The target is 8-oxo-dGTP diphosphatase from Bacillota.

Target sequence: MQGYNCIIVYNEKNSRLLFCKRSKAPYLGLYNLVGGKIEQKEDGFEAAYRELEEETGINRTQIILNHMMDFTYYNQNCYVEVYVGYLKENVVLREEAHPLVWMGLGEDFFDRNRFAGEGNIGHMLEQVKCYGVGITKTL

Starting minibinder sequence: MIKYNDYEAEPVIIGGKEYARLTFILRDGDEVIAKELLPPVPLEKVDKHVEKFYENIKRIAKKQ

Backbone model:
């Protein structure tokens, strides 16, 4: 079963979220979270830190990632690990494949015309708020 | 369309306190087609988290 990750990044002021603007299919022209494939025998945290650094230049000294939730899609034979983290300081981003954008928290993250994931980004962000992951230390 | 959905609560002890780890399950008849695994929560907060989860699912479904 192929694993993927999604990484929710809040800026140091906890006032903005990091997105990429997709420059190719799927979701061409839509905003998505940073993430990618979990490689074989790769630890889930290692994959999340690797993808984040590759796509944005954010490294392990600048953020602590927390495992938020998992999706398993048996009909698609895949799973997704969701991580959330808060930057310790303002950082200079380094774009790889897609332009990066800091977005305000007041966006409609359920809007399928602007955001990838058919409403799941909005769902994930609401769960982060409900569970308080990364603000209150939990498993 | 939202089908009948279920959830499971796995008991977990953390620092001597009782928690439940929630797994929400999307079923089609007897077949499990998807799951969402969420962080452990104190037992007294389980109902609130279940309510919030289904509220979110309804919001996604209403988007066409």
């Amino acid at each position: 079963m192929q694993g993927y990750n999604c990484i929710i990044v809040y800026n140091e002021k906890n006032s903005r979220l990091l997105f990429c603007k997709r420059s190719k299919a799927p979701y061409l022209g839509l905003y998505n979270l940073v993430g990618g494939k979990i490689e074989q025998k790769e630890d889930g945290f290692e994959a999340a830190y690797r993808e984040l650094e590759e796509e944005t230049g954010i490294n392990r000294t600048q953020i602590i990632l927390n495992h938020m939730m998992d999706f398993t899609y048996y009909n698609q034979n895949c799973y997704v690990e969701v991580y959330v983290g808060y930057l310790k300081e303002n950082v200079v981003l380094r774009e790889e494949a897609h332009p990066l954008v800091w977005m305000g928290l007041g966006e409609d993250f359920f809007d399928r015309n602007r955001f990838a994931g058919e409403g799941n980004i909005g769902h994930m962000l609401e769960q982060v708020k409900c569970y308080g992951v990364g603000i209150t230390k939990t498993l | 369309m939202i089908k009948y959905n279920d959830y499971e609560a796995e008991p977990v002890i953390i620092g001597g306190k009782e928690y439940a780890r929630l797994t929400f399950i999307l079923r089609d008849g007897d077949e499990v087609i998807a799951k969402e695994l969420l962080p452990p929560v104190p037992l007294e907060k389980v109902d609130k988290h279940v309510e919030k989860f289904y509220e979110n699912i309804k919001r996604i479904a209403k988007k066409q």

Every structure and outcome here comes from computational prediction, and none from an assay.

## Mutant 1

The binder takes two changes, K to F at position 35 and P to L at position 39. K35, in strand 3, pairs its backbone with target T72 and rests against Y74. P39, in the following loop, contacts target M68, Y131 and V133.

Predicted binding is greatly reduced, and the starting design remains the parent. The mutant cannot be placed reliably on the target, so neither change can be singled out.

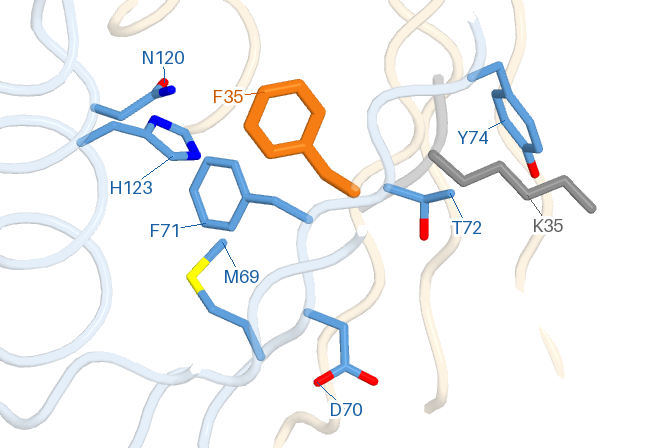
K to F at position 35, near target T72 and Y74, with the old side chain gray, the new one orange and target residues blue. Dashes in these pictures mark polar contacts in a single prediction; the discussion ignores those that don't recur across predictions.

## Mutant 2

The change is H to Y at position 49, in binder helix 1, where H49 lies against target C130 and Y131.

This mutant is predicted to bind much more tightly and becomes the parent. Y49 keeps both partners, and its larger ring probably covers them better. Elsewhere, binder M1 and I2 reach target H123 and Y73 respectively, while binder N56 loses its hydrogen bond to H123 and its contact with E126.

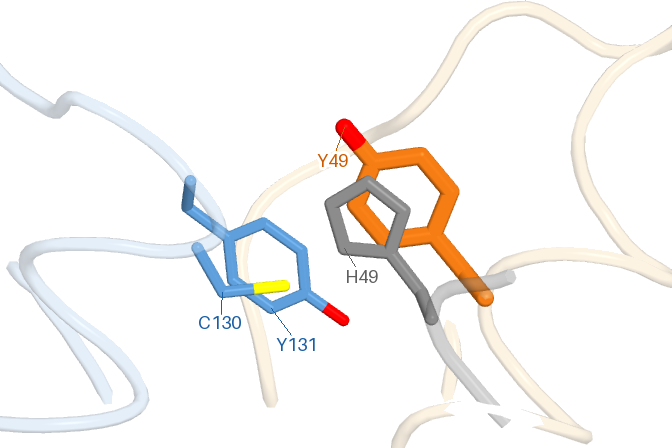
H to Y at position 49, beside target C130 and Y131.

## Mutant 3

E to N at position 31 comes with K to R at position 52. E31, in strand 3, has no steady partner on the target, and K52, in helix 1, touches target C130.

The pair is computed to be favorable, and both changes pass into the new parent. N31 also lacks a steady partner, and R52 stays against C130, while binder Y49 stops packing there. The contacts do not explain the gain or show which change supplies it.

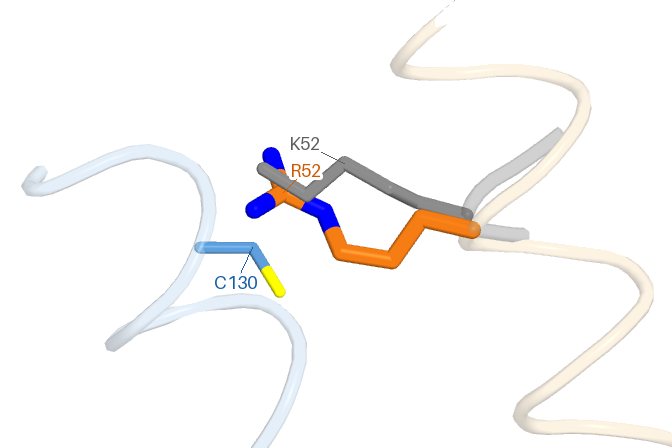
K to R at position 52, beside target C130.

## Mutant 4

The changes are V to L at position 32 and L to A at position 38. V32, in strand 3, leans on target Y74, while the loop residue L38 sits among target M69, Q127 and Y131.

Together they are predicted to be very harmful, so the parent stands. L32 still meets Y74, but A38 only grazes target M68. Lost hydrophobic packing plausibly contributes, despite a new hydrogen bond from binder R21 to the M68 backbone.

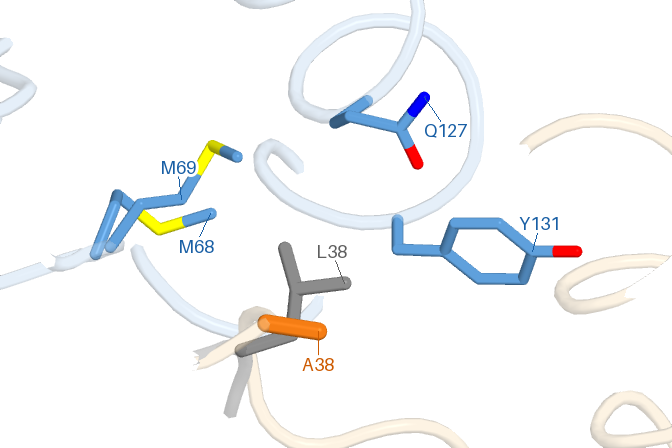
L to A at position 38, with target M68, M69, Q127 and Y131.

## Mutant 5

Strand 3 takes I to V at position 33 and A to G at position 34. I33 makes a backbone hydrogen bond with target Y74, and A34 lightly brushes target T72, Y73 and Y74.

The mutant is predicted to bind far more weakly and is dropped. V33 preserves the backbone bond, but binder K35 moves its packing from Y74 to T72. Glycine may make the pairing strand too flexible, though its effect is not isolated.

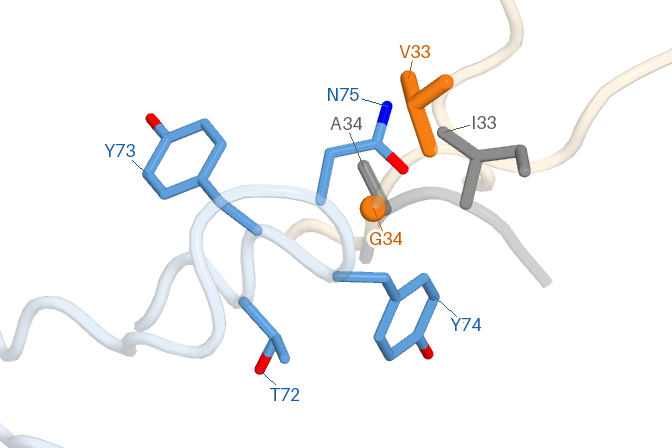
I to V at position 33 and A to G at position 34, opposite target T72 through N75.

## Mutant 6

The single change is A to S at position 34, where alanine makes only glancing contact with target T72, Y73 and Y74.

It is computed to be strongly unfavorable and is not kept. S34 settles against Y73, while binder I2 leaves that residue and binder M1 leaves target H123. A hydroxyl may be poorly accommodated here, but contacts are also gained elsewhere, so the cause is uncertain.

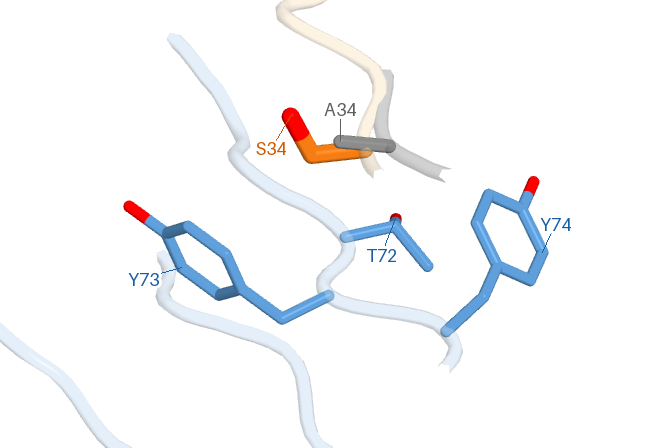
A to S at position 34, with target T72, Y73 and Y74.

## Mutant 7

This mutant combines E to I at position 36 with Y to H at position 49. E36, in strand 3, contacts target M69, F71 and H123 and hydrogen-bonds to H123. In the parent, Y49 rests on target Y131 and hydrogen-bonds to the C130 backbone.

Predicted binding is reduced, and the parent is retained. I36 keeps only F71, and H49 only Y131. Both hydrogen bonds disappear, and either loss could matter.

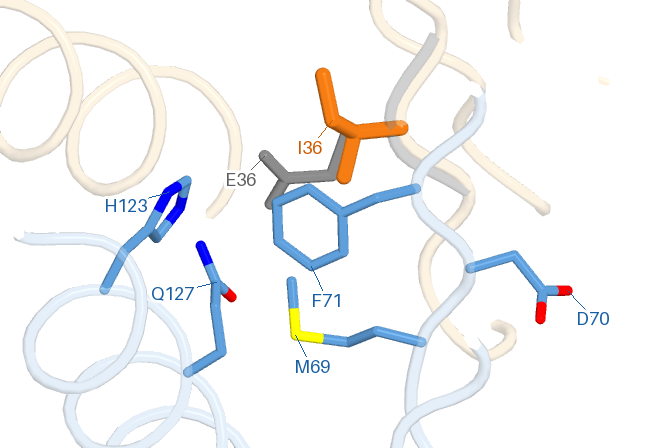
E to I at position 36, near target M69, F71 and H123.

## Mutant 8

E to R at position 36 replaces the glutamate that touches target M69 and F71 and hydrogen-bonds to H123.

The change is predicted to be very harmful and is discarded. R36 loses M69 but retains F71 and hydrogen-bonds to both target N120 and H123. Hydrogen bonds alone therefore seem insufficient, and the site may prefer glutamate's shorter reach or negative charge.

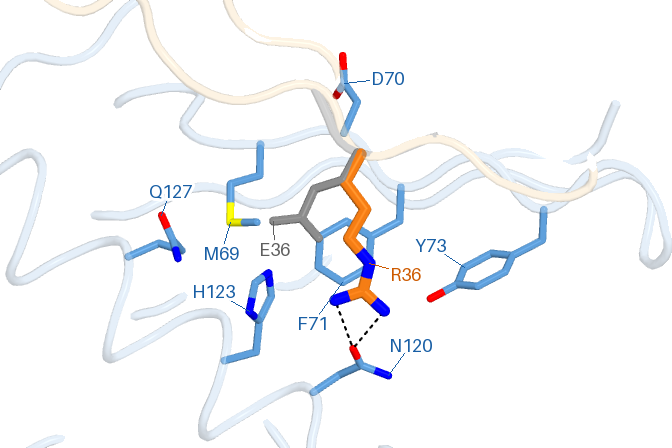
E to R at position 36, with target M69, F71, N120 and H123.

## Mutant 9

E to R at position 36 is paired with L to A at position 38. E36 lies against target M69, F71 and H123, and L38 against target M69, Q127 and Y131.

Predicted binding is sharply reduced, and neither change is kept. No dependable arrangement of the complex emerges. Altering two neighboring side chains may remove too much support around M69.

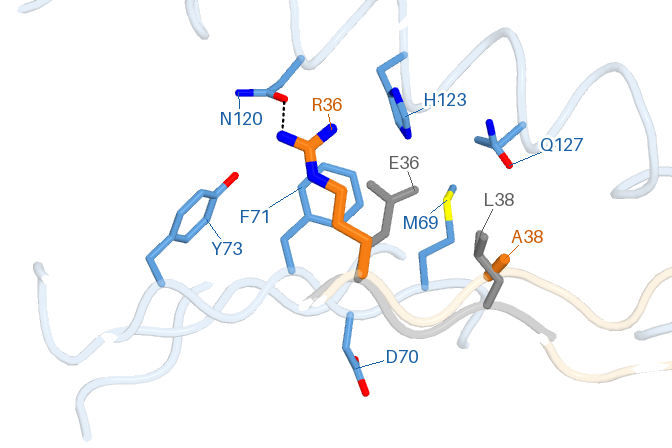
E to R at position 36 and L to A at position 38, near target M69, F71, H123 and Q127.

## Mutant 10

Here E to R at position 36 accompanies N to L at position 56. E36 hydrogen-bonds to target H123 beside M69 and F71, while N56, in helix 1, only skims target E126, Q127 and C130.

The combination is computed to be unfavorable, so the parent stays. R36 contacts F71 and hydrogen-bonds to target N120, and L56 packs against H123, E126 and Q127. The loss is smaller than with R36 alone, suggesting that leucine's fuller packing partly compensates.

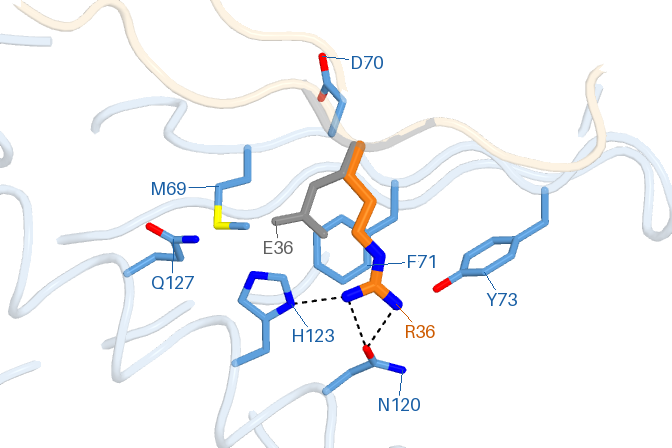
E to R at position 36, with target F71, N120, H123 and Q127.

## Mutant 11

V to L at position 32 is made alone, at the strand residue resting on target Y74.

The mutant is predicted to bind much more weakly and is set aside. L32 still touches Y74, but binder M1 and I2 lose their contacts, and binder E36 loses target M69. Valine's beta-branched shape suits strands and may hold this one in a better position than leucine does.

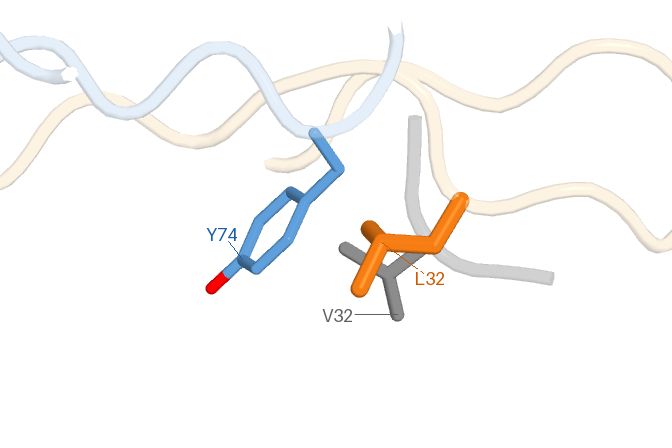
V to L at position 32, beside target Y74.

## Mutant 12

L to A at position 38 is made alone, shortening the loop side chain that meets target M69, Q127 and Y131.

This is computed to be highly unfavorable, and the parent keeps its leucine. A38 reaches only Y131, and binder P39 loses target V133. With little else altered, the likely cause is that a methyl group cannot fill the space leucine occupies.

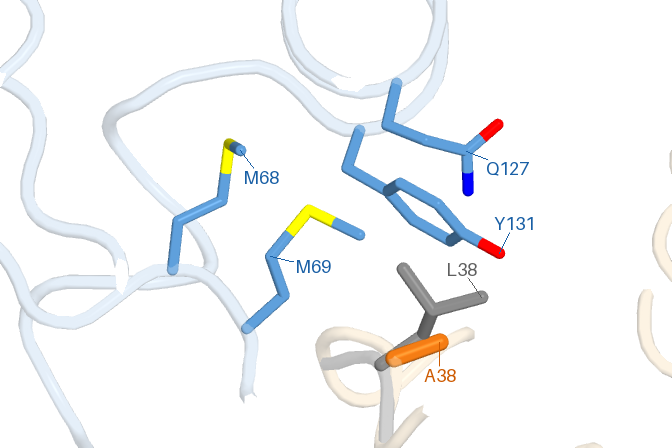
L to A at position 38, among target M68, M69, Q127 and Y131.

## Mutant 13

Strand 3 receives A to S at position 34 and E to R at position 36. A34 brushes target T72 through Y74, and E36 contacts target M69, F71 and H123.

The pair is predicted to be very harmful and goes no further. The binder's placement is too uncertain for contacts to be read. Each change is strongly unfavorable alone, and neither appears to rescue the other.

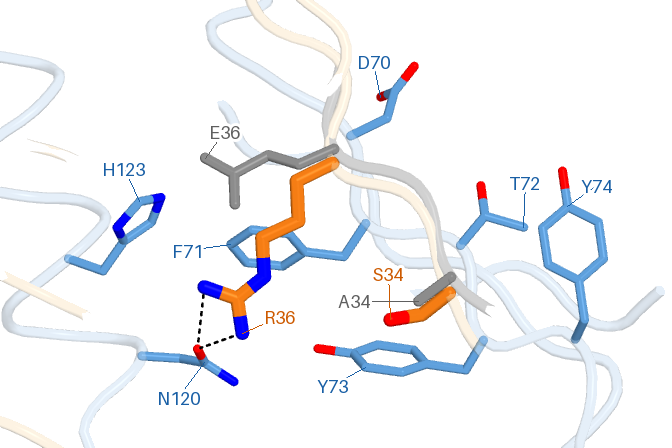
A to S at position 34 and E to R at position 36, near target F71, Y73, N120 and H123.

## Mutant 14

The changes are V to F at position 41 and R to W at position 59. V41, in the loop, touches target Y131, and R59, in helix 1, forms a salt bridge with target E126.

Predicted binding is greatly reduced, leaving the parent in place. F41 hardly reaches Y131 despite its size, and W59 trades the salt bridge for contact with target F110. Poorer loop packing, the lost charge pair or both could be responsible.

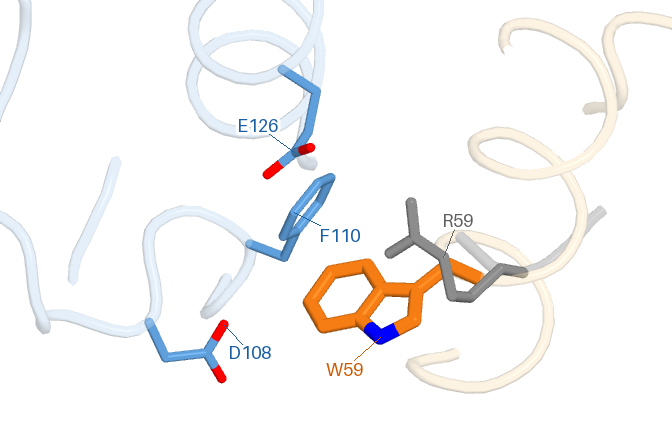
R to W at position 59, with target D108, F110 and E126.

## Mutant 15

E to R at position 36 is joined by R to K at position 59. In the parent, E36 hydrogen-bonds to target H123 and R59 pairs with target E126.

This mutant is predicted to bind far more weakly and is not carried forward. The binder shifts on the target, with R36 bonding to target N120 and H123, and K59 lying against target F110 without the salt bridge. Since R36 is very costly alone, lysine's share is unclear.

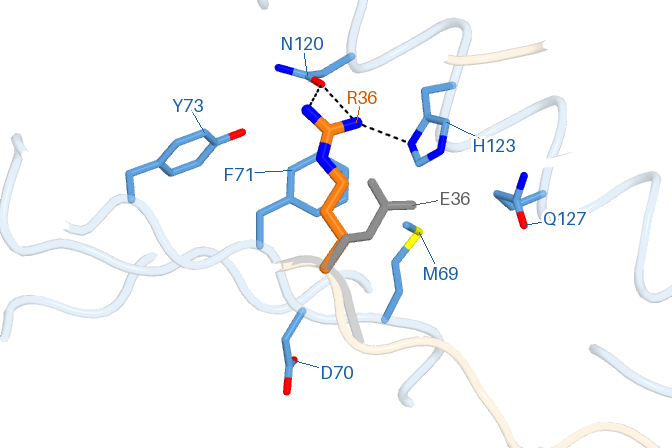
E to R at position 36, near target F71, N120 and H123.

## Mutant 16

The change is P to I at position 39, where the loop proline contacts target M68, Y131 and V133.

It is computed to be strongly unfavorable and is rejected. As in mutant 1, which also replaces this proline, no reliable bound structure results. Leucine and isoleucine are both hydrophobic, so proline's ring probably supplies a loop shape that they cannot.

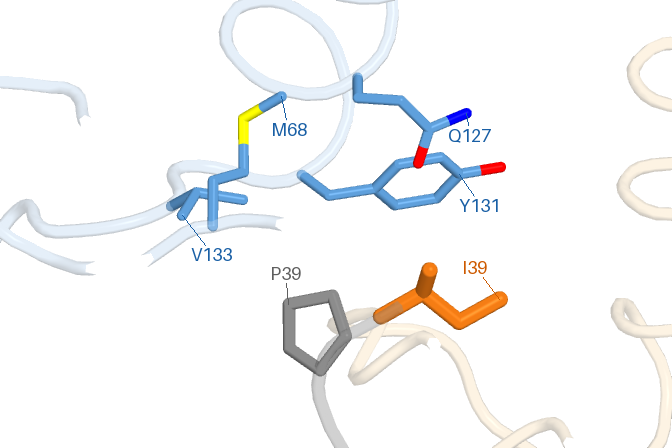
P to I at position 39, with target M68, Q127, Y131 and V133.

## What the target favors

The best design is mutant 3, which is predicted to bind much more tightly than the start. It carries E to N at position 31, H to Y at position 49 and K to R at position 52.

Final sequence: MIKYNDYEAEPVIIGGKEYARLTFILRDGDNVIAKELLPPVPLEKVDKYVERFYENIKRIAKKQ

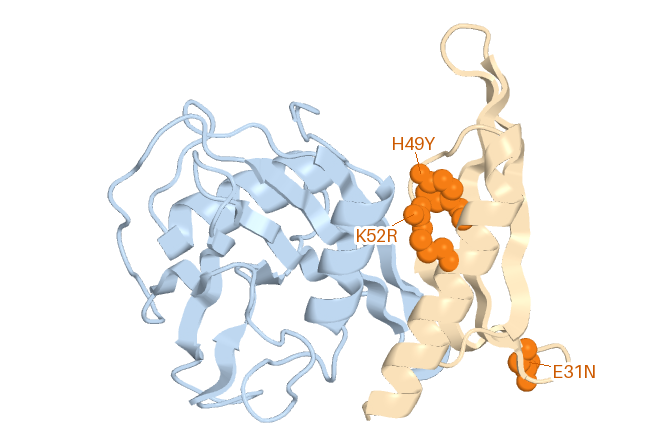
The whole final complex, with the target pale blue, the binder pale orange and side chains that differ from the start as orange spheres.

The predictions favor a binder strand whose positions 33, 35 and 37 pair through the backbone with target Y74, T72 and D70. Along it, they prefer beta-branched valine at 32, small nonpolar alanine at 34, and glutamate at 36 facing target H123. In the next loop, they favor a full-sized leucine at 38 and proline at 39, which with V41 cover the hydrophobic patch of target M68, M69, Y131 and V133.

On the binder helix, tyrosine at 49, beside target C130 and Y131, gives the clearest predicted gain. Binder F53 and I60 cover target H123, while binder R59 and K63 form salt bridges with target E126 and D108, though none of these four is tested alone. Binder N31 and R52 are supported only as a pair.

The predictions argue against leucine at 32, serine at 34, arginine at 36, alanine at 38 and isoleucine at 39. Glycine at 34 and bulky aromatics at 35, 41 and 59 are also suspect, although each appears only alongside another change.